# Nanobody mutations against a tRNA-binding domain

The target is the tRNA-binding domain of the phenylalanine–tRNA ligase beta subunit from *Parasynechococcus marenigrum*.

Target sequence: SARAKGVVVGFVKDREKHPNADKLSVCQVDIGSEESIQIVCGAKNVRAGLHVPVAMVGAELPAVNLTIKSGELRGVSSNGMICSLSELGLATESDGIAELDALTDELPALGAPVA

Starting nanobody, numbered sequentially: QLQLVESGGGLVQAGGSMRLSCAASRNFAVYTVGWHRQAPGKQRELVAKIKYSRTDYADSVKGRFTISRDNTKNTVYLQMNSLKVEDTAVYYCAADLENYVLSYWGQGTQVTVSS

The two are predicted to dock like this:
């Protein structure tokens, strides 16, 4: 019964192309705190305006055996992970990050736990 | 950490067949898994990849190579038929988690096709 921990509802406020990598995005993500967190994401469907599951630094994701750490990806800092349903253990298959807007009529507040 | 170990390489005559295996230390069903190869003096190239049941192949191997996945054994296979001398290379298995921009690589297995 291992489940994901440290995953919250976030909102992608801004998405820019990564300066050093064509397939990466640099996202500013609001999780209900005063400052956005910057997350580098490789998913093709990431865009501003999405509500997404955000694994914060320190989050545990048993489905992929990861503990999320802050770091740099090609010279740009990343302080979290925007997740797919399969990475959260909520689906056997998924494509891209989870777009919570399409999955539920009842979005929790920013920063509220997901799943 | 996810560890990948390739096996099944060796010497084979042109026109022959060989199956490579990529065994993972943990469940990697959520990962995209690819086979890459590098011949002496050449750049590493993607040969085949599999995400869930979806497969893609390089034009040079299409129709001759088949990638498959057995998640109960945490293993991805590359079946190589109608081998040519040009297929001689070190073959590497890689597992990618694009949402987090994370890749794991095996150490490679040599495939040598003699005429």
């Amino acid at each position: 019964s291992a489940r994901a921990k440290g995953v919250v509802v976030g909102f992608v406020k801004d998405r820019e192309k990564h300066p050093n990598a064509d397939k990466l995005s640099v996202c500013q993500v609001d999780i209900g705190s005063e400052e956005s967190i910057q997350i580098v994401c490789g998913a093709k469907n990431v865009r501003a305006g999405l509500h997404v599951p955000v694994a914060m630094v320190g989050a545990e994701l048993p489905a992929v055996n990861l503990t999320i750490k802050s770091g740099e990806l090609r010279g740009v800092s990343s302080n979290g992970m925007i997740c797919s349903l399969s990475e959260l253990g909520l689906a056997t298959e998924s494509d891209g990050i989870a777009e919570l807007d399409a999955l539920t009529d009842e979005l929790p507040a920013l920063g509220a736990p997901v799943a | 950490q996810l560890q990948l170990v390739e096996s099944g390489g060796g010497l084979v005559q042109a026109g022959g067949s060989m199956r490579l295996s990529c065994a993972a230390s943990r469940n990697f069903a959520v990962y995209t898994v690819g086979w890459h190869r590098q011949a002496p003096g050449k750049q590493r190239e993607l040969v085949a990849k599999i995400k869930y049941s979806r497969t893609d192949y390089a034009d040079s191997v299409k129709g001759r190579f088949t990638i498959s996945r057995d998640n109960t054994k945490n293993t991805v296979y590359l079946q190589m038929n109608s081998l040519k001398v040009e297929d001689t290379a070190v073959y590497y298995c890689a597992a990618d988690l694009e949402n987090y921009v994370l890749s794991y690589w095996g150490q490679g297995t040599q495939v040598t096709v003699s005429s």

All structures and binding outcomes here come from computation, and none has been measured.

## Trial 1: V30L

The binder's Val30, in CDR1, rests against target Val64 and Ser86. What does a longer leucine do here?

Prediction: Computed binding is about the same, so the starting design stays. Leu30 keeps both contacts and also reaches target Ala63, which apparently adds little.

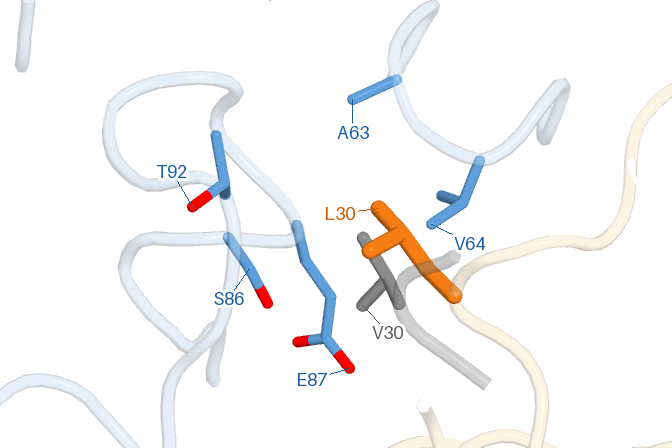
V30L near target Ala63, Val64 and Ser86, with the old side chain gray, the new one orange and target residues blue. Each close-up shows one of several predicted models, with close polar atoms joined by dashes; some don't hold up in repeat predictions, and the text doesn't count them.

## Trial 2: F28I/L102F

Binder Phe28 in CDR1 has no lasting contact with the target, while Leu102 in CDR3 lies against target Leu66. How do isoleucine and phenylalanine fare in their places?

Prediction: The pair is predicted to bind better and becomes the best design so far. Ile28 also makes no lasting contact, but Phe102 lies along target Lys69, Ser70 and Gly71, where a flat ring may suit the exposed backbone. Binder Asn99 gains contact with target Met81 and a hydrogen bond to the backbone of target Ala43. Neither mutation can be credited alone.

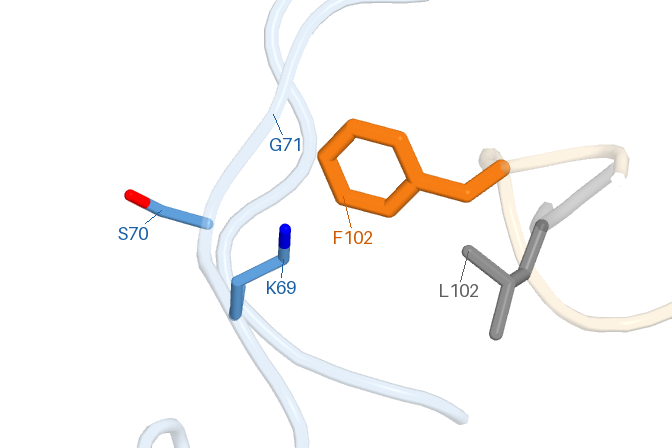
L102F beside target Lys69, Ser70 and Gly71, with the old binder overlaid on the new pose.

## Trial 3: N27Y/N99E/Y100S

The backbone of binder Asn27 hydrogen-bonds to target Asn65. In CDR3, Asn99 bonds to target Glu87 and Ala43, while Tyr100 covers target Leu66, Ile68 and Met81 and bonds to the Lys69 backbone. What follows from changing all three?

Prediction: The calculation strongly disfavors this variant and finds no reliable binding arrangement. Glutamate may be repelled by target Glu87, and serine is probably too small to cover the hydrophobic patch.

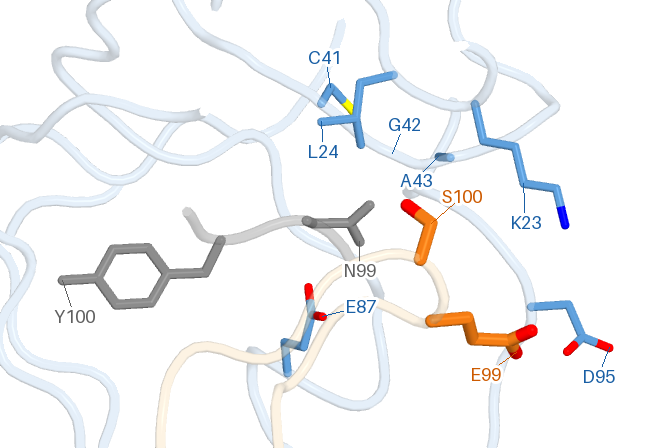
N99E/Y100S overlaid on the earlier pose, near target Leu24, Gly42, Ala43 and Glu87.

## Trial 4: N27Y/Y52N/E98R

Binder Asn27 bonds to target Asn65. Tyr52 in CDR2 leans on target Glu93 and hydrogen-bonds to Ser86 and the Ser94 backbone, and Glu98 in CDR3 pairs backbone to backbone with target Gly42. How does the interface take tyrosine, asparagine and arginine at these sites?

Prediction: Modelled binding is far weaker, with the complex too uncertain to read contacts from. Asparagine may fall short of the loop that Tyr52 reaches, though the charge reversal or N27Y could also be responsible.

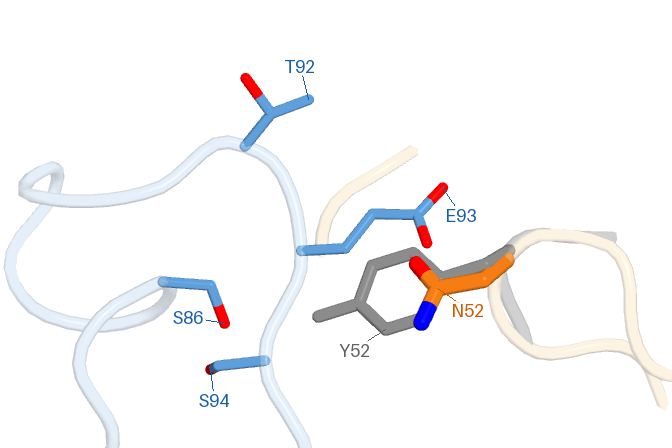
Y52N overlaid on the earlier pose, near target Ser86, Thr92, Glu93 and Ser94.

## Trial 5: V101P

Val101 in the binder's CDR3 sits among target Val40, Gly71, Leu73 and Ser78. What happens with proline, whose ring closes onto its own backbone?

Prediction: The predicted effect is large and positive, and V101P is carried forward. Pro101 nestles against target Leu24 and Leu73, and binder Phe102 now also reaches Leu73. Binder Asn99 gives up target Ala43 and Met81 and bonds to the backbone of target Gly96. Proline plausibly holds CDR3 in a fitting shape while offering the leucines a nonpolar surface.

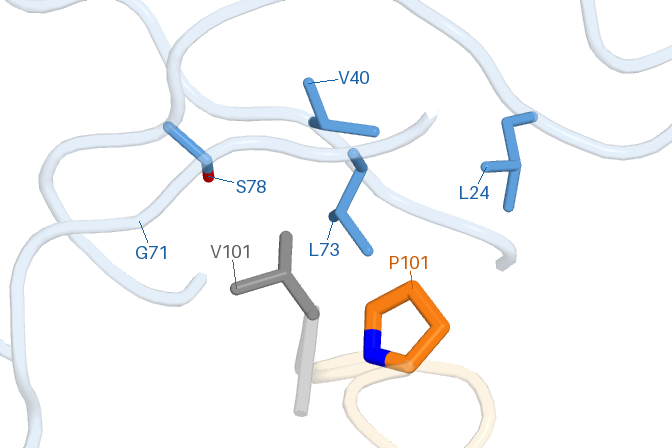
V101P among target Leu24, Val40, Gly71, Leu73 and Ser78.

## Trial 6: V30L/E98G/N99T

Binder Val30 touches target Val64 and Ser86. In CDR3, Glu98 lies against target Gly42 and Ala43, and Asn99 hydrogen-bonds to target Glu87 and Gly96. What do leucine, glycine and threonine do together?

Prediction: This variant is predicted to bind far worse. Leu30 adds target Ala63, Gly98 retains only the backbone bond to target Gly42, and Thr99 holds target Glu87 but not Gly96. Glycine may make CDR3 too flexible, although this trial alone cannot single it out.

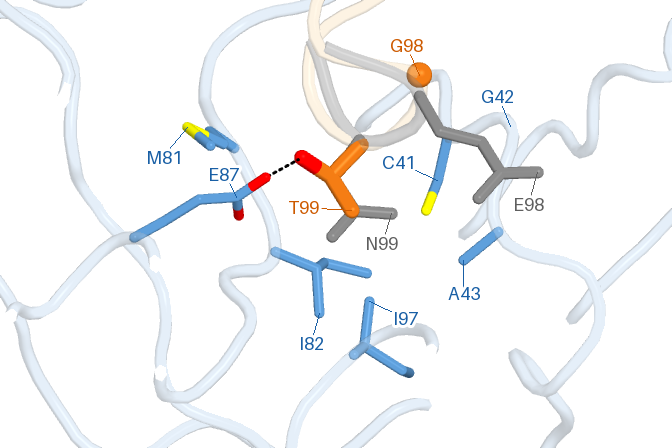
E98G/N99T near target Gly42, Ala43, Met81 and Glu87.

## Trial 7: V30L

In the best design so far, binder Val30 still meets target Val64 and Ser86. What does leucine alone do now that Pro101 is present?

Prediction: Computed binding is essentially unchanged, and the mutation is not kept. Leu30 again reaches target Ala63, and binder Asn27 regains a backbone bond to target Asn65. The loss in trial 6 therefore probably arose in CDR3.

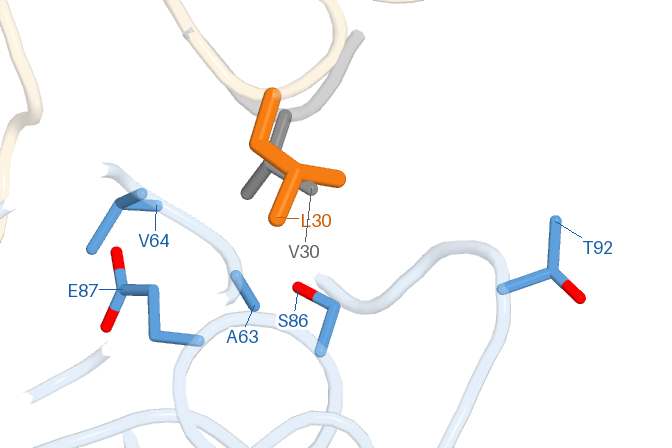
V30L beside target Ala63, Val64 and Ser86.

## Trial 8: R26G/K51F/E98I

Arg26 in CDR1 rests on target Asn65, Lys51 in CDR2 grazes target Ser94 and Asp95, and Glu98 in CDR3 contacts target Gly42 and Ala43. What if all three lose their charges?

Prediction: The set is disfavored by the calculation. Gly26 hardly reaches Asn65, Phe51 remains peripheral, and Ile98 keeps Gly42 but loses Ala43. New contacts elsewhere, including binder Tyr104 on target Leu66, do not compensate. Removing a lysine near an acidic loop may matter, but the contacts reveal no clear cause.

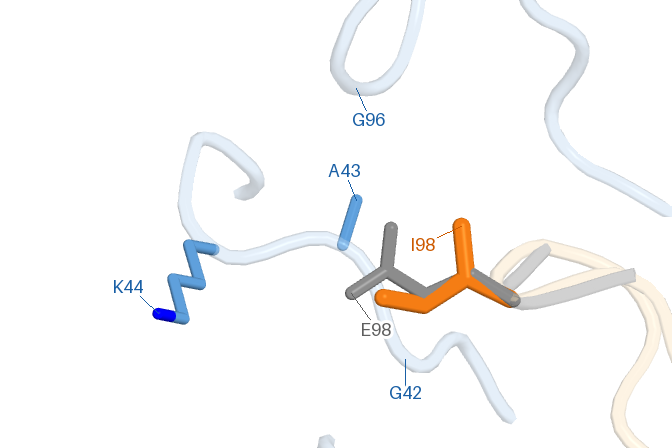
E98I near target Gly42, Ala43, Lys44 and Gly96.

## Trial 9: R54F

Arg54 in the binder's CDR2 forms a salt bridge with target Asp95. How does an aromatic ring compare?

Prediction: Modelled binding is much weaker. Phe54 finds no stable partner, and binder Glu98 now sits close to the like-charged target Asp95. This single mutation suggests that the aspartate needs a positive partner, which nonpolar bulk cannot replace.

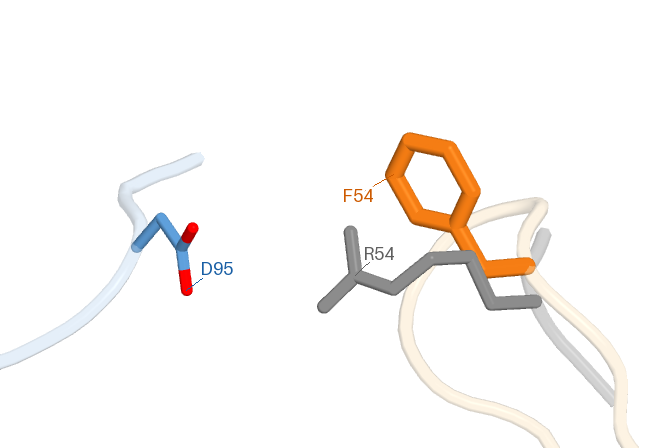
R54F with target Asp95.

## Trial 10: Y52L/R54V

Binder Tyr52 engages target Ser86, Glu93 and Ser94, next to the bridge from binder Arg54 to target Asp95. What comes of making both side chains aliphatic?

Prediction: The predicted effect is strongly negative, and the nanobody cannot be placed with confidence. Leucine and valine offer neither side-chain hydrogen bonds nor charge, so they likely suit this polar, acidic stretch poorly.

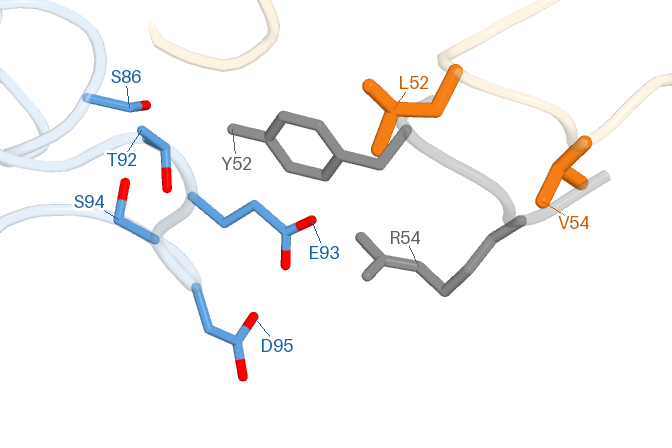
Y52L/R54V with target Ser86, Glu93, Ser94 and Asp95.

## Trial 11: V30L/N99T/S103P

Binder Val30 touches target Val64 and Ser86. In CDR3, Asn99 bonds to target Glu87 and Gly96, while Ser103 has no persistent contact. How do leucine and threonine fare alongside another proline?

Prediction: The combination is favored by the calculation and becomes the best design so far. Leu30 adds target Ala63, Thr99 keeps the bond to Glu87, and Pro103 still has no steady partner. Binder Tyr52 loses its bond to target Ser86, so contacts hardly explain the gain. Trial 6 differs only in carrying E98G instead of S103P, which suggests that a stiffer CDR3 helps, without isolating Pro103's share.

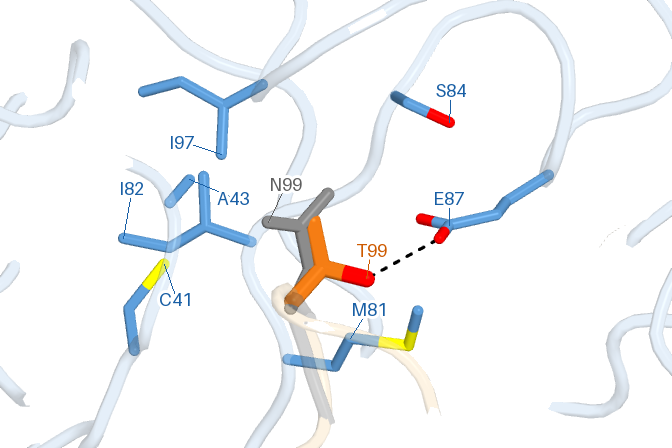
N99T near target Ala43, Met81, Glu87 and Ile97.

## Trial 12: Y31W/L97D

Tyr31 in CDR1 and Leu97 in CDR3 both press on target Val64, and the tyrosine also hydrogen-bonds to its backbone. What do tryptophan and aspartate do there?

Prediction: The variant is expected to bind far worse, and no dependable complex emerges. Aspartate would put a charge against a hydrophobic side chain, while tryptophan may crowd the site or lose the hydrogen bond. Either could account for the result.

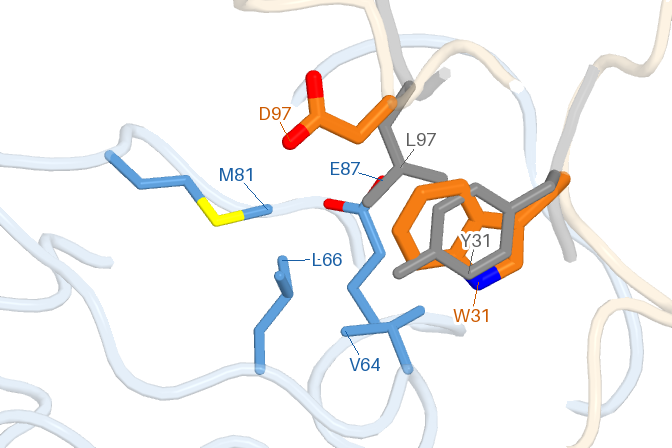
Y31W/L97D overlaid on the earlier pose, near target Val64, Leu66, Met81 and Glu87.

## Trial 13: T99S/Y100F/Y104R

In the binder's CDR3, Thr99 bonds to target Glu87, Tyr100 covers target Leu66, Ile68 and Met81 and bonds to Lys69, and Tyr104 only brushes target Leu66. What is the effect of removing a methyl, removing a hydroxyl and adding a charge, respectively?

Prediction: These mutations are heavily disfavored by the calculation, which leaves the binding geometry unresolved. Phenylalanine keeps the ring but lacks the hydroxyl that probably anchors it to the target backbone. The smaller serine or the new arginine may contribute too.

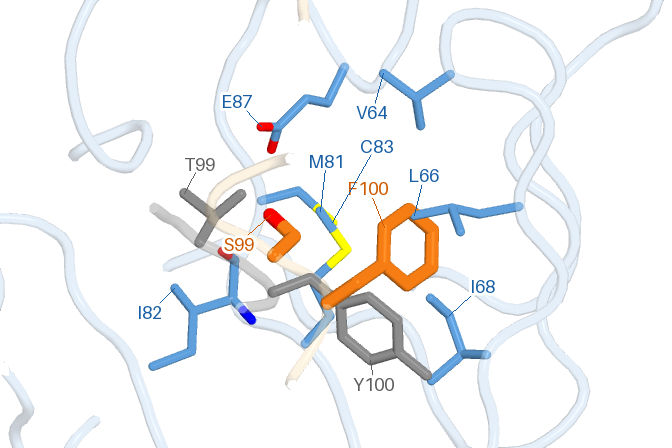
T99S/Y100F overlaid on the earlier pose, near target Leu66, Ile68, Met81 and Glu87.

## Trial 14: P101G/F102N

Binder Pro101 contacts target Leu24 and Leu73, and its neighbor Phe102 lies on target Gly71 and Leu73. How does CDR3 respond to glycine and asparagine?

Prediction: Computed binding is far weaker. Gly101 scarcely meets the leucines, Asn102 keeps only Leu73, and binder Tyr100 loses its bond to target Lys69. Gains elsewhere, including a salt bridge from binder Lys51 to target Asp95, do not offset this. The loop has probably lost both rigidity and hydrophobic coverage.

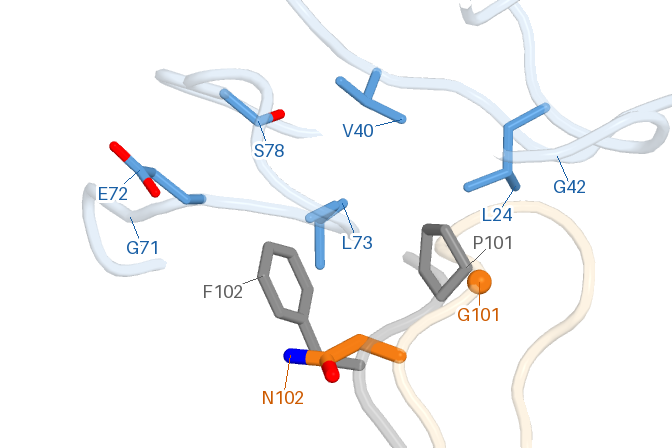
P101G/F102N near target Leu24, Gly71 and Leu73.

## Trial 15: Y31N/R54L/P101K

Binder Tyr31 holds target Val64, binder Arg54 pairs with target Asp95, and binder Pro101 meets target Leu24 and Leu73. What results from this change in every CDR?

Prediction: The predicted effect is sharply negative, with no trustworthy placement on the target. Each mutation is a plausible cause: asparagine covers less of Val64, leucine cannot form the salt bridge, and lysine brings a charge to a nonpolar patch.

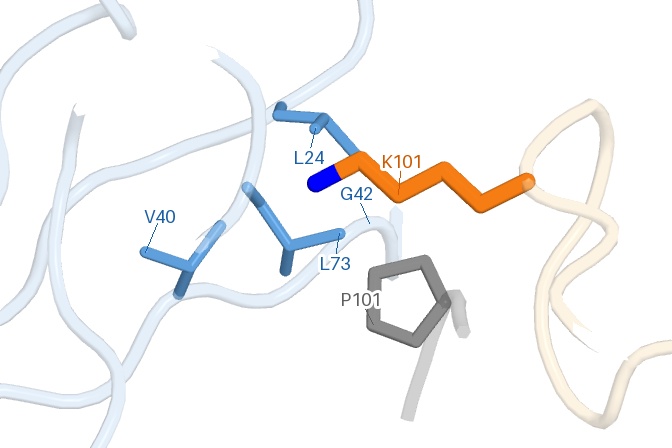
P101K overlaid on the earlier pose, near target Leu24, Val40, Gly42 and Leu73.

## Trial 16: R26T

Arg26 in the binder's CDR1 lies against target Asn65. What changes with a short, neutral threonine?

Prediction: The calculation shows no real preference, so Arg26 stays. Thr26 makes the same contact, which suggests that it requires neither arginine's length nor its charge.

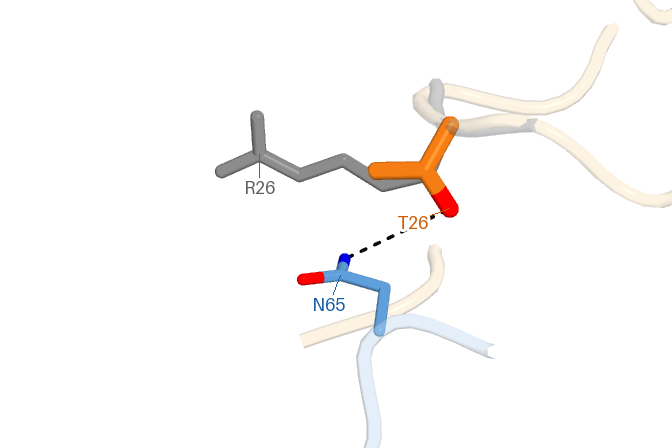
R26T beside target Asn65.

## Trial 17: Y100P

Binder Tyr100 spans target Leu66, Ile68 and Met81 and hydrogen-bonds to the Lys69 backbone. What does proline do at this CDR3 position?

Prediction: The variant is predicted to bind much worse and has no well-defined docking position. Proline can supply neither tyrosine's reach nor its hydrogen bond, and it may distort the loop. Rigidity seems useful only where it spares an important side chain.

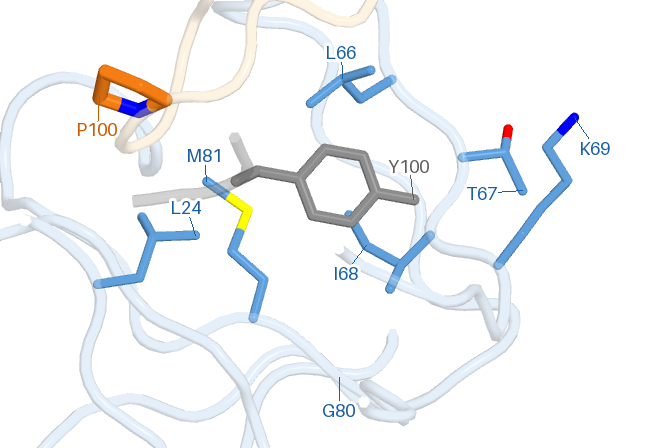
Y100P overlaid on the earlier pose, near target Leu66, Ile68, Lys69 and Met81.

## The resulting design

The overall best comes from trial 11 and carries F28I/V30L/N99T/V101P/L102F/S103P. It is predicted to bind far better than the starting nanobody, with a confidently modelled interface.

Final sequence: QLQLVESGGGLVQAGGSMRLSCAASRNIALYTVGWHRQAPGKQRELVAKIKYSRTDYADSVKGRFTISRDNTKNTVYLQMNSLKVEDTAVYYCAADLETYPFPYWGQGTQVTVSS

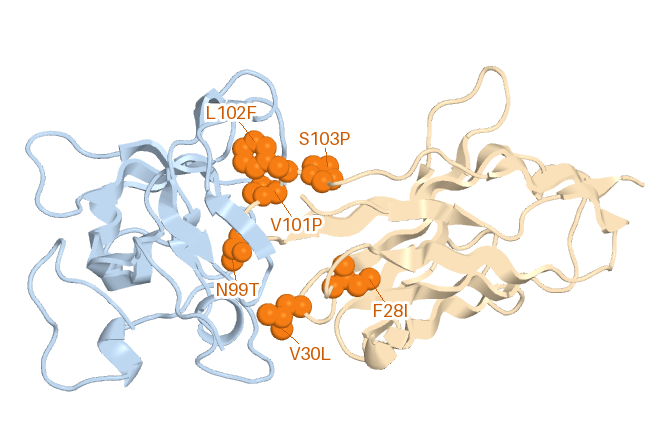
The final complex, with the target pale blue, the binder pale orange and side chains that differ from the start as orange spheres.

## What this target wants from a binder

The predictions favor a CDR3 that covers the target's hydrophobic patches: Tyr100 on target Leu66, Ile68 and Met81, Pro101 on target Leu24 and Leu73, and Phe102 on target Gly71 and Leu73. V101P is the only gain traced to a single mutation, and Pro103 may stiffen the loop further. Binder Glu98 pairs with the backbone of target Gly42, while a neutral threonine or asparagine at position 99 hydrogen-bonds to target Glu87.

In CDR2, the calculation favors a positive Arg54 opposite target Asp95, with Tyr52 reaching target Glu93 and Ser94. Binder Tyr31 and the nonpolar Leu97 enclose target Val64. There is more latitude at binder positions 26 and 30, which tolerate threonine and leucine, respectively.

The predictions argue most directly against losing the Arg54 salt bridge or the Tyr100 side chain. Combined mutations also suggest avoiding glycine in CDR3, charges against the hydrophobic patches, and an acidic residue facing target Glu87.